Scientist: The target is the nucleoid-associated protein BARBAKC583_1239: MNDMTNIMKKAKEMQQKMQQIQDEMVNLKVTGTAGGGLVSITLNGQNIISEVKIDPSLIKPEESEILEDLIMAAHNEAKEKISTAMAEKTQNITAGLPIPPGFKLPFS

The starting design is a nanobody, numbered sequentially along its chain: EVKLVESGGGLVQPGGSLRLSCAASGSLSSFVLTGWYRQTPGKQRDLVADILKNGKEVYGDSVKGRFTISRDNTKNTVYLQMNSLKPEDTAVYYCYGLARGGRKYWGQGTQVTVSS

Predicted starting complex, target first:
Amino acid sequence: MNDMTNIMKKAKEMQQKMQQIQDEMVNLKVTGTAGGGLVSITLNGQNIISEVKIDPSLIKPEESEILEDLIMAAHNEAKEKISTAMAEKTQNITAGLPIPPGFKLPFS
Amino acid sequence: EVKLVESGGGLVQPGGSLRLSCAASGSLSSFVLTGWYRQTPGKQRDLVADILKNGKEVYGDSVKGRFTISRDNTKNTVYLQMNSLKPEDTAVYYCYGLARGGRKYWGQGTQVTVSS
Repeated sequence: MNDMTNIMKKAKEMQQKMQQIQDEMVNLKVTGTAGGGLVSITLNGQNIISEVKIDPSLIKPEESEILEDLIMAAHNEAKEKISTAMAEKTQNITAGLPIPPGFKLPFS
Repeated sequence: EVKLVESGGGLVQPGGSLRLSCAASGSLSSFVLTGWYRQTPGKQRDLVADILKNGKEVYGDSVKGRFTISRDNTKNTVYLQMNSLKPEDTAVYYCYGLARGGRKYWGQGTQVTVSS
């Protein structure tokens, strides 16, 4: 059995999977909402906000506190969703690969 | 800690009416909004209605014009008046509240069944 060649192939495959995970995280997007959709926030896999939508009924000085609370709630929901989506994506990309002891996967 | 307790569910005929109540153990004024979601088996919870701190009401598309949410701050209670009920309204109805900081509180749910 050619153990060194097999080890090198598996290491290369793991490196390629890690690169694939990183590339796909930039394109991963989730949306959190609050107040039945009055506020929505979209995050990507780098936790960057790519979109904010606010219902015009909240764009008034007297509604500022409610708007602030709904923004926080929408963002917190998006954070929960992106964490779940990143874990699922990582698991799917690395499915079937033996993970050496001590090897750390990104976003796991 | 705030607890939410639903009541008023039951069996009702198509075209009938039902009123759900949600009693909070703490002040409703501590919530940014309170409202109702519903769930059928195997599906995610769907928005039925929200009432915001400022009194603004938001309804799911399938219930607009038939359901009315209201709030009585002196009784710490949120109501859902359901009129013109249809079999597709059959679900478990959950009261919920959103506190400042994003914490969500859920009741245990009350069954509504619309059937002949």

How does it sit?

Colleague: All structures and outcomes here are predictions, with no measurements behind them. CDR2 and framework Leu47 cover the target's Gly36 loop, with CDR2 also reaching Leu38, Glu63 and Ile66. CDR1 and CDR3 meet an acidic target helix, between Glu65 and Glu77.

Scientist: The first round changes the binder's Leu98 to Phe and Arg100 to Phe, both in CDR3. What happens?

Colleague: Leu98 rests on target Ala73, and Arg100 forms salt bridges with target Glu65 and Asp69. The pair underperforms in silico, with no reliable placement. Added bulk or lost charge could be responsible.

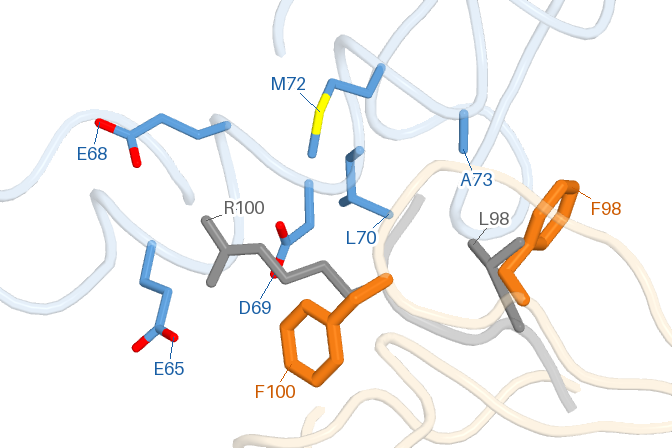
Leu98 to Phe and Arg100 to Phe near target Glu65, Asp69 and Ala73, with old side chains gray, new ones orange and target residues blue. Only one of the repeated predictions is pictured each time, with dashes for its possible hydrogen bonds; some don't hold up in repeat predictions, and the text doesn't count them.

Scientist: What about Asp50 to Tyr, in CDR2?

Colleague: Asp50 hydrogen-bonds to the backbone of target Gly36. The variant ranks lower and cannot be positioned confidently. A ring may fit poorly against that loop.

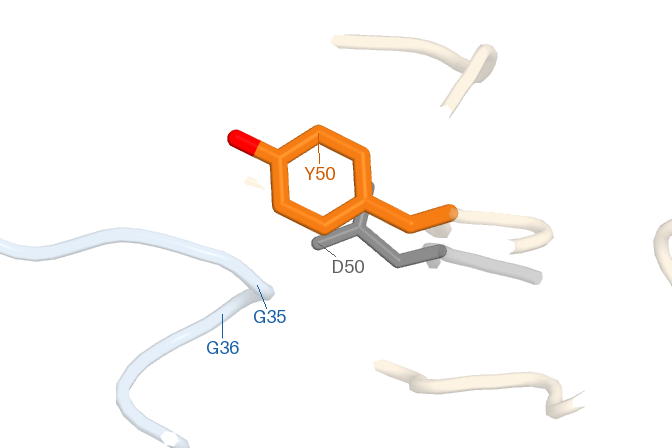
Asp50 to Tyr beside target Gly35 and Gly36.

Scientist: And Asp50 to Thr with Asn54 to Val?

Colleague: Besides Asp50's bond, this involves CDR2's Asn54, which hydrogen-bonds to target Glu63 and touches Ile66. It is a predicted loss, again without a dependable pose. Two polar contacts are at stake, so neither substitution can be singled out.

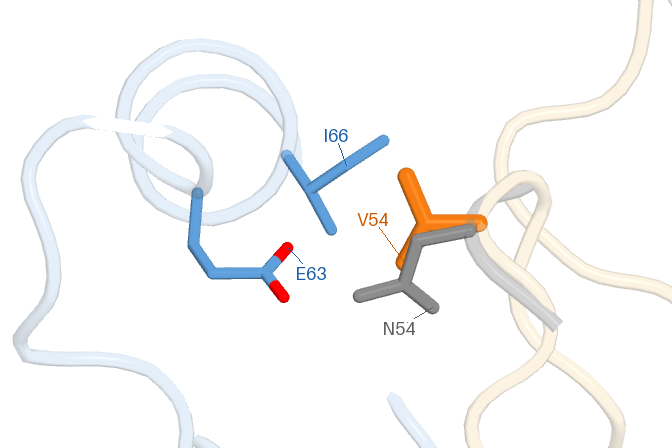
Asn54 to Val near target Glu63 and Ile66.

Scientist: Lys53 to Ser, also in CDR2?

Colleague: Lys53 lies against target Ile66. The ranking hardly moves. Serine only grazes Ile66, suggesting that this contact contributes little.

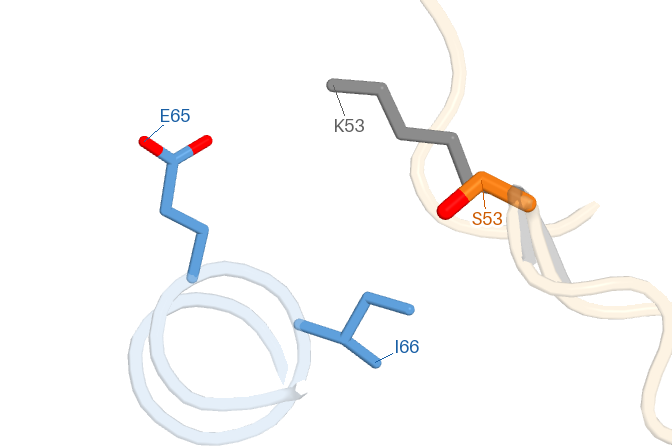
Lys53 to Ser near target Glu65 and Ile66.

Scientist: How about its neighbor, Leu52 to His?

Colleague: Leu52 nestles against target Leu38. The modelled interaction gets weaker, and no clear pose emerges. A flat, polar ring probably suits this hydrophobic spot less than leucine does.

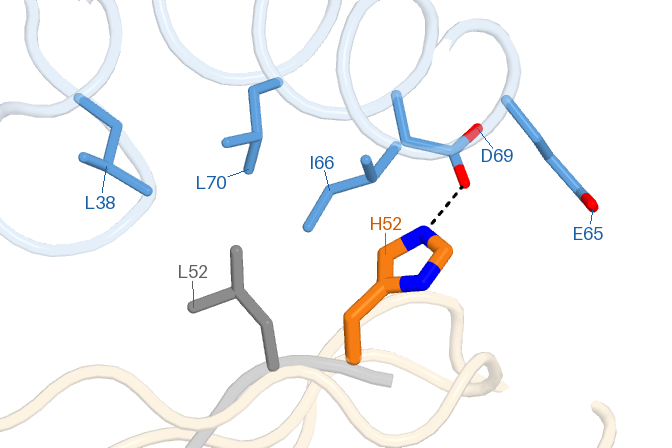
Leu52 to His near target Leu38, Ile66 and Leu70.

Scientist: Lys104 to Gln, in CDR3?

Colleague: Lys104 makes a salt bridge with target Glu77. Predicted binding is about the same. Glutamine holds no lasting contact, while binder Lys56 picks up target Ser57. The bridge looks dispensable.

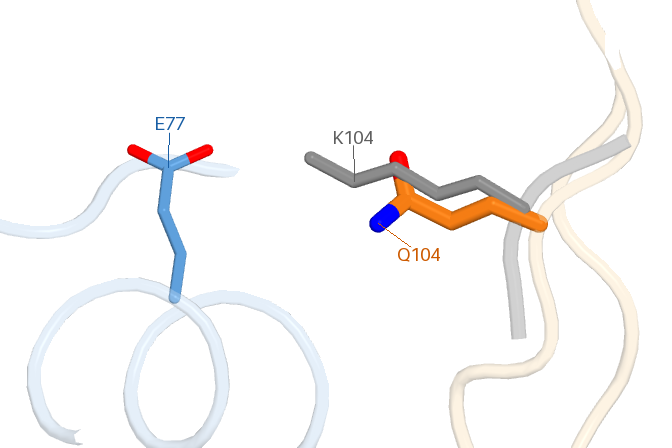
Lys104 to Gln near target Glu77.

Scientist: What does Gly102 to Trp do in that loop?

Colleague: Gly102 just brushes target Asn76. The variant ranks about level. Tryptophan lies on target Ala73 and Asn76, and the Lys56 contact reappears, but more contact brings no evident benefit.

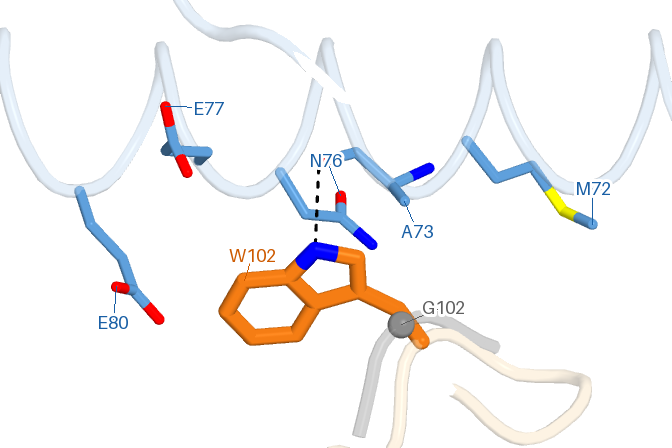
Gly102 to Trp near target Ala73 and Asn76.

Scientist: Ser30 to Asn, in CDR1?

Colleague: Ser30 has no stable contact with the target. There is no real predicted change. Asparagine makes none either, which probably explains the indifference.

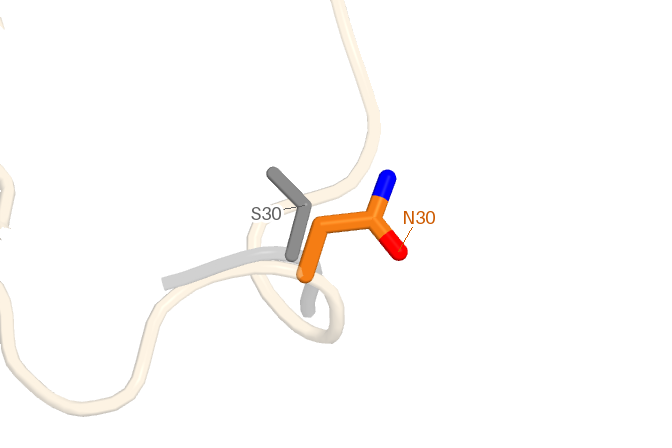
Ser30 to Asn, with no target residue close enough to draw.

Scientist: Gly101 to Leu, in CDR3?

Colleague: Gly101 hydrogen-bonds through its backbone to target Asn76. The two versions perform alike in silico. Leucine keeps that bond, which needs no particular side chain.

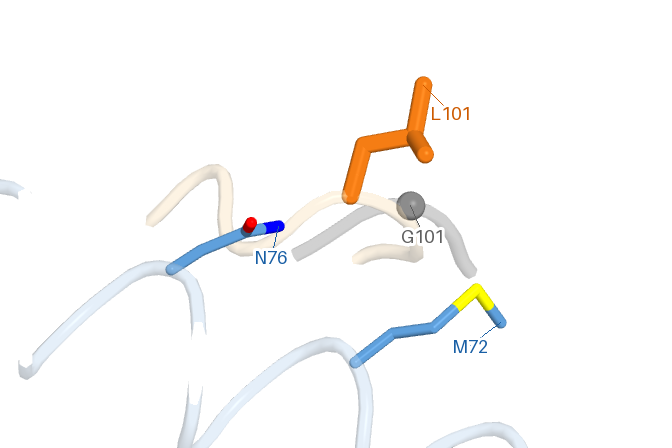
Gly101 to Leu near target Met72 and Asn76.

Scientist: And Arg100 to Asn?

Colleague: Arg100 pairs with the target's Glu65 and Asp69. The modelled interaction holds steady. Asparagine scarcely reaches Asp69, but binder Val32, Leu33 and Lys56 gain contacts with target Ile66, Gly35 and Ser57, respectively. These may compensate, or the salt bridges may be worth little.

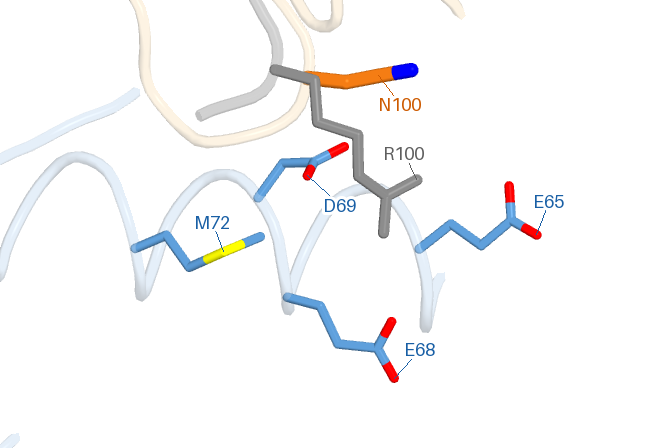
Arg100 to Asn near target Glu65 and Asp69.

Scientist: What about Gly102 to Ala?

Colleague: The glycine only skims target Asn76. This variant is predicted to bind more tightly and becomes the best design so far. Alanine touches target Met72 and Ala73. Binder Val32 gains Ile66 and Lys56 gains Ser57, while Lys104 loses its salt bridge. A methyl group may fit snugly and steady the loop, whereas tryptophan's bulk may offset such benefits.

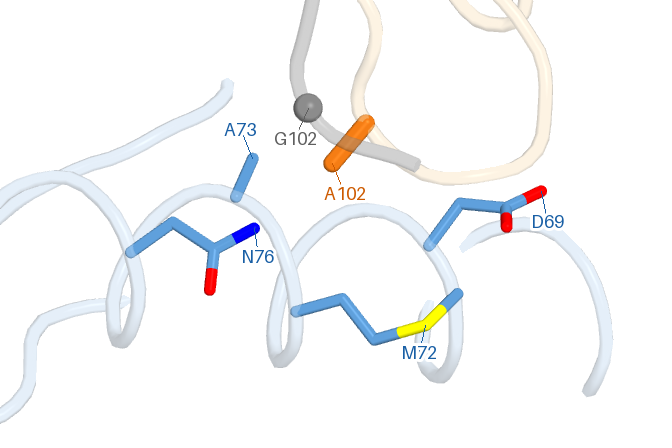
Gly102 to Ala near target Met72, Ala73 and Asn76.

Scientist: Keeping Ala102, what does Lys104 to Pro do?

Colleague: Lys104 now barely reaches target Glu77. The result is a predicted loss. Proline makes no lasting contact. Binder Arg100 gains target Met72 and Arg103 pairs with target Glu80, but binder Val32, Asn54 and Lys56 lose packing. Since glutamine is tolerated, backbone distortion seems likelier than missing charge.

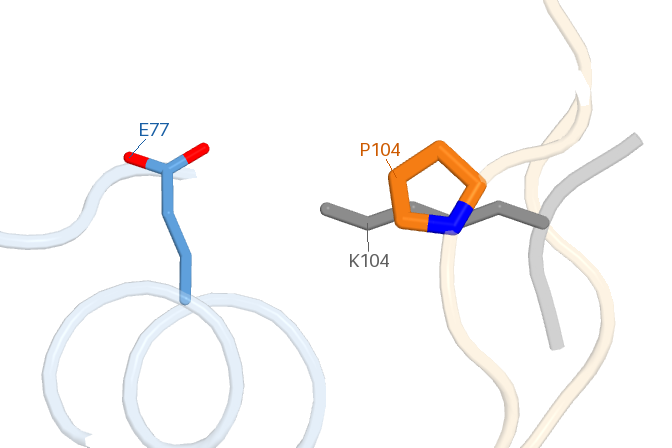
Lys104 to Pro near target Glu77.

Scientist: Leu98 to Trp?

Colleague: Leu98 sits on target Ala73. The substitution underperforms in silico. Tryptophan keeps that contact and Lys104's bridge returns, but the same three binder residues lose packing. A large ring may shift the nanobody, which would also fit the earlier Phe98 variant.

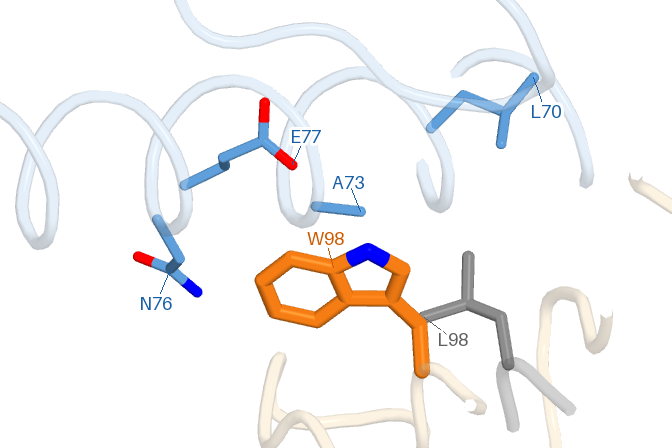
Leu98 to Trp near target Leu70, Ala73 and Glu77.

Scientist: Leu33 to Asp, in CDR1?

Colleague: Leu33 lightly touches target Gly35 and Leu70. The variant ranks higher, so Asp33 joins Ala102 in the best design so far. Aspartate only grazes target Gly35 and Gly36, binder Asp50 gains packing on Gly36, and Lys56 loses Ser57. These small shifts don't clearly explain the result.

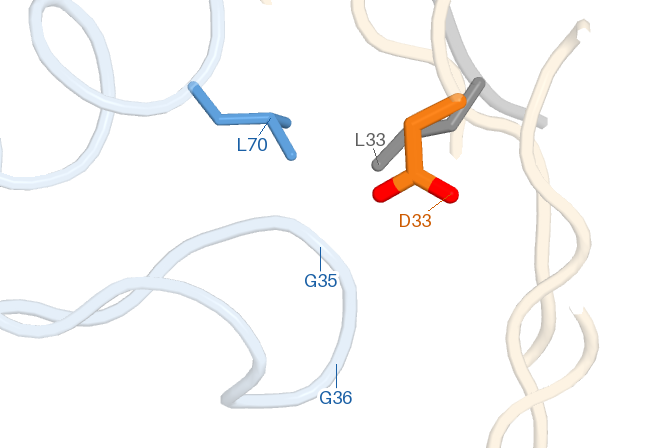
Leu33 to Asp near target Gly35, Gly36 and Leu70.

Scientist: From there, Val32 to Thr in CDR1 with Asn54 to Phe?

Colleague: Val32 rests on target Asp69, while Asn54 bonds to target Glu63 and touches Ile66. The modelled interaction gets stronger, and both substitutions are carried forward. Threonine contacts target Ile66, Asp69 and Leu70, hydrogen-bonding to Asp69. Phenylalanine spreads over target Leu58, Lys60 and Ile66, plausibly burying nonpolar surface. Binder Lys56 regains Ser57, and Asp50 loses its hydrogen bond. This round alone cannot divide the credit.

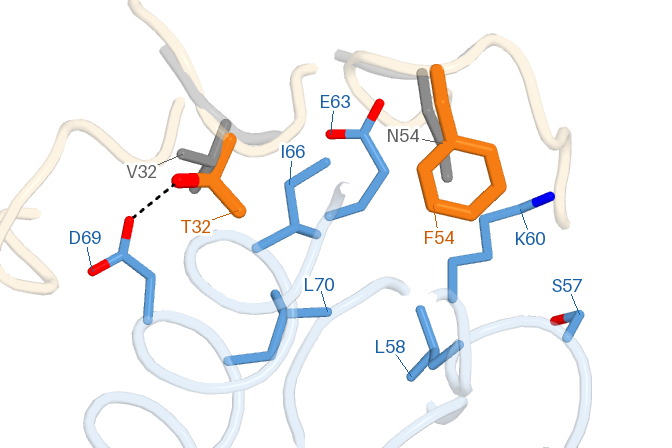
Val32 to Thr and Asn54 to Phe near target Leu58, Lys60, Ile66 and Asp69.

Scientist: What if we revert Thr32 to Val?

Colleague: Thr32 has that bond to target Asp69 and touches Ile66 and Leu70. The ranking is essentially unchanged, and Thr32 stays. Valine keeps only Ile66, while binder Asp33, Leu52 and Leu98 take up Leu70. That points to Phe54 as the main source of the previous gain.

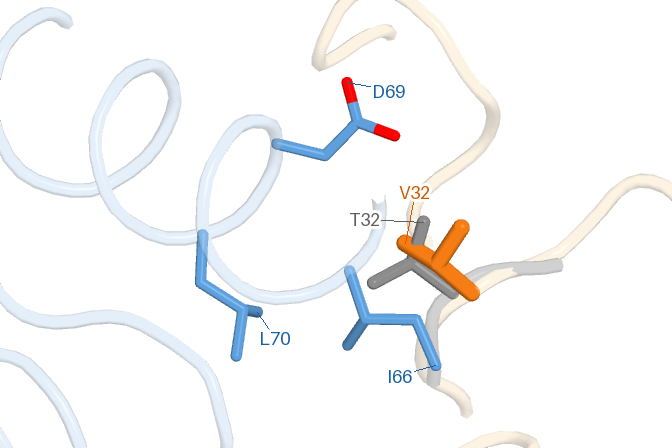
Thr32 to Val near target Ile66, Asp69 and Leu70.

Scientist: Asp33 to Pro with Leu52 to Phe?

Colleague: Asp33 skims target Gly35, Gly36 and Leu70, and Leu52 meets target Leu38. The pair is predicted to bind far more weakly. Proline touches Leu70, and phenylalanine reaches Gly35, Leu38, Ile66 and Leu70. Binder Asp50 recovers its hydrogen bond, but Thr32 loses Asp69 and Leu70. Crowding or a bent CDR1 could be responsible, and the two substitutions cannot be separated.

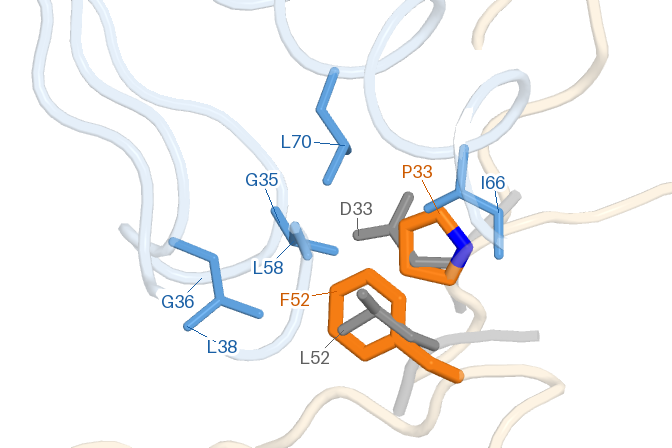
Asp33 to Pro and Leu52 to Phe near target Gly35, Leu38, Ile66 and Leu70.

Scientist: Which design is best overall?

Colleague: The one with Thr32, Asp33, Phe54 and Ala102. It ranks far higher than the start, with moderate confidence in its predicted interface. Its sequence is: EVKLVESGGGLVQPGGSLRLSCAASGSLSSFTDTGWYRQTPGKQRDLVADILKFGKEVYGDSVKGRFTISRDNTKNTVYLQMNSLKPEDTAVYYCYGLARGARKYWGQGTQVTVSS

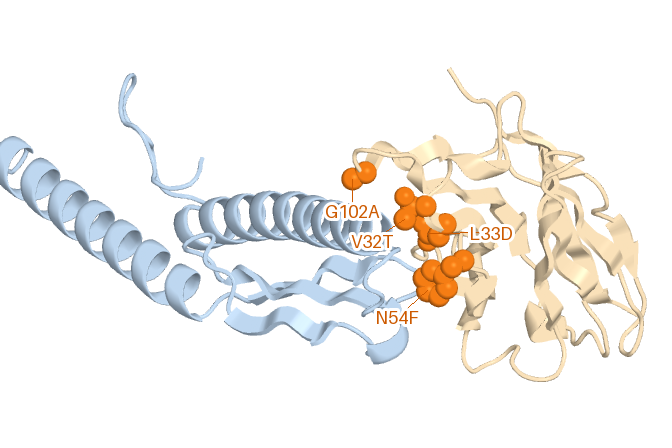
The final complex, with the target pale blue, the binder pale orange and side chains that differ from the start as orange spheres.

Scientist: So what does this target want from a binder?

Colleague: The predictions favor well-fitted nonpolar contacts: Phe54 over target Leu58, Lys60 and Ile66, Leu52 against target Leu38, and Leu98 with a small Ala102 at the target's Met72 and Ala73. Threonine or valine serves at binder position 32, beside target Ile66. Near the target's glycine loop, they favor aspartate at binder positions 33 and 50, with Leu47 and Val58 also covering Gly36.

The salt bridges from binder Arg100 and Lys104 each appear optional, despite the acidic helix, and positions 30, 53 and 101 tolerate the substitutions tried. The predictions argue against rings at binder positions 50, 52 and 98 and proline at 104. Proline at 33 is also suspect, though it appears only in combination.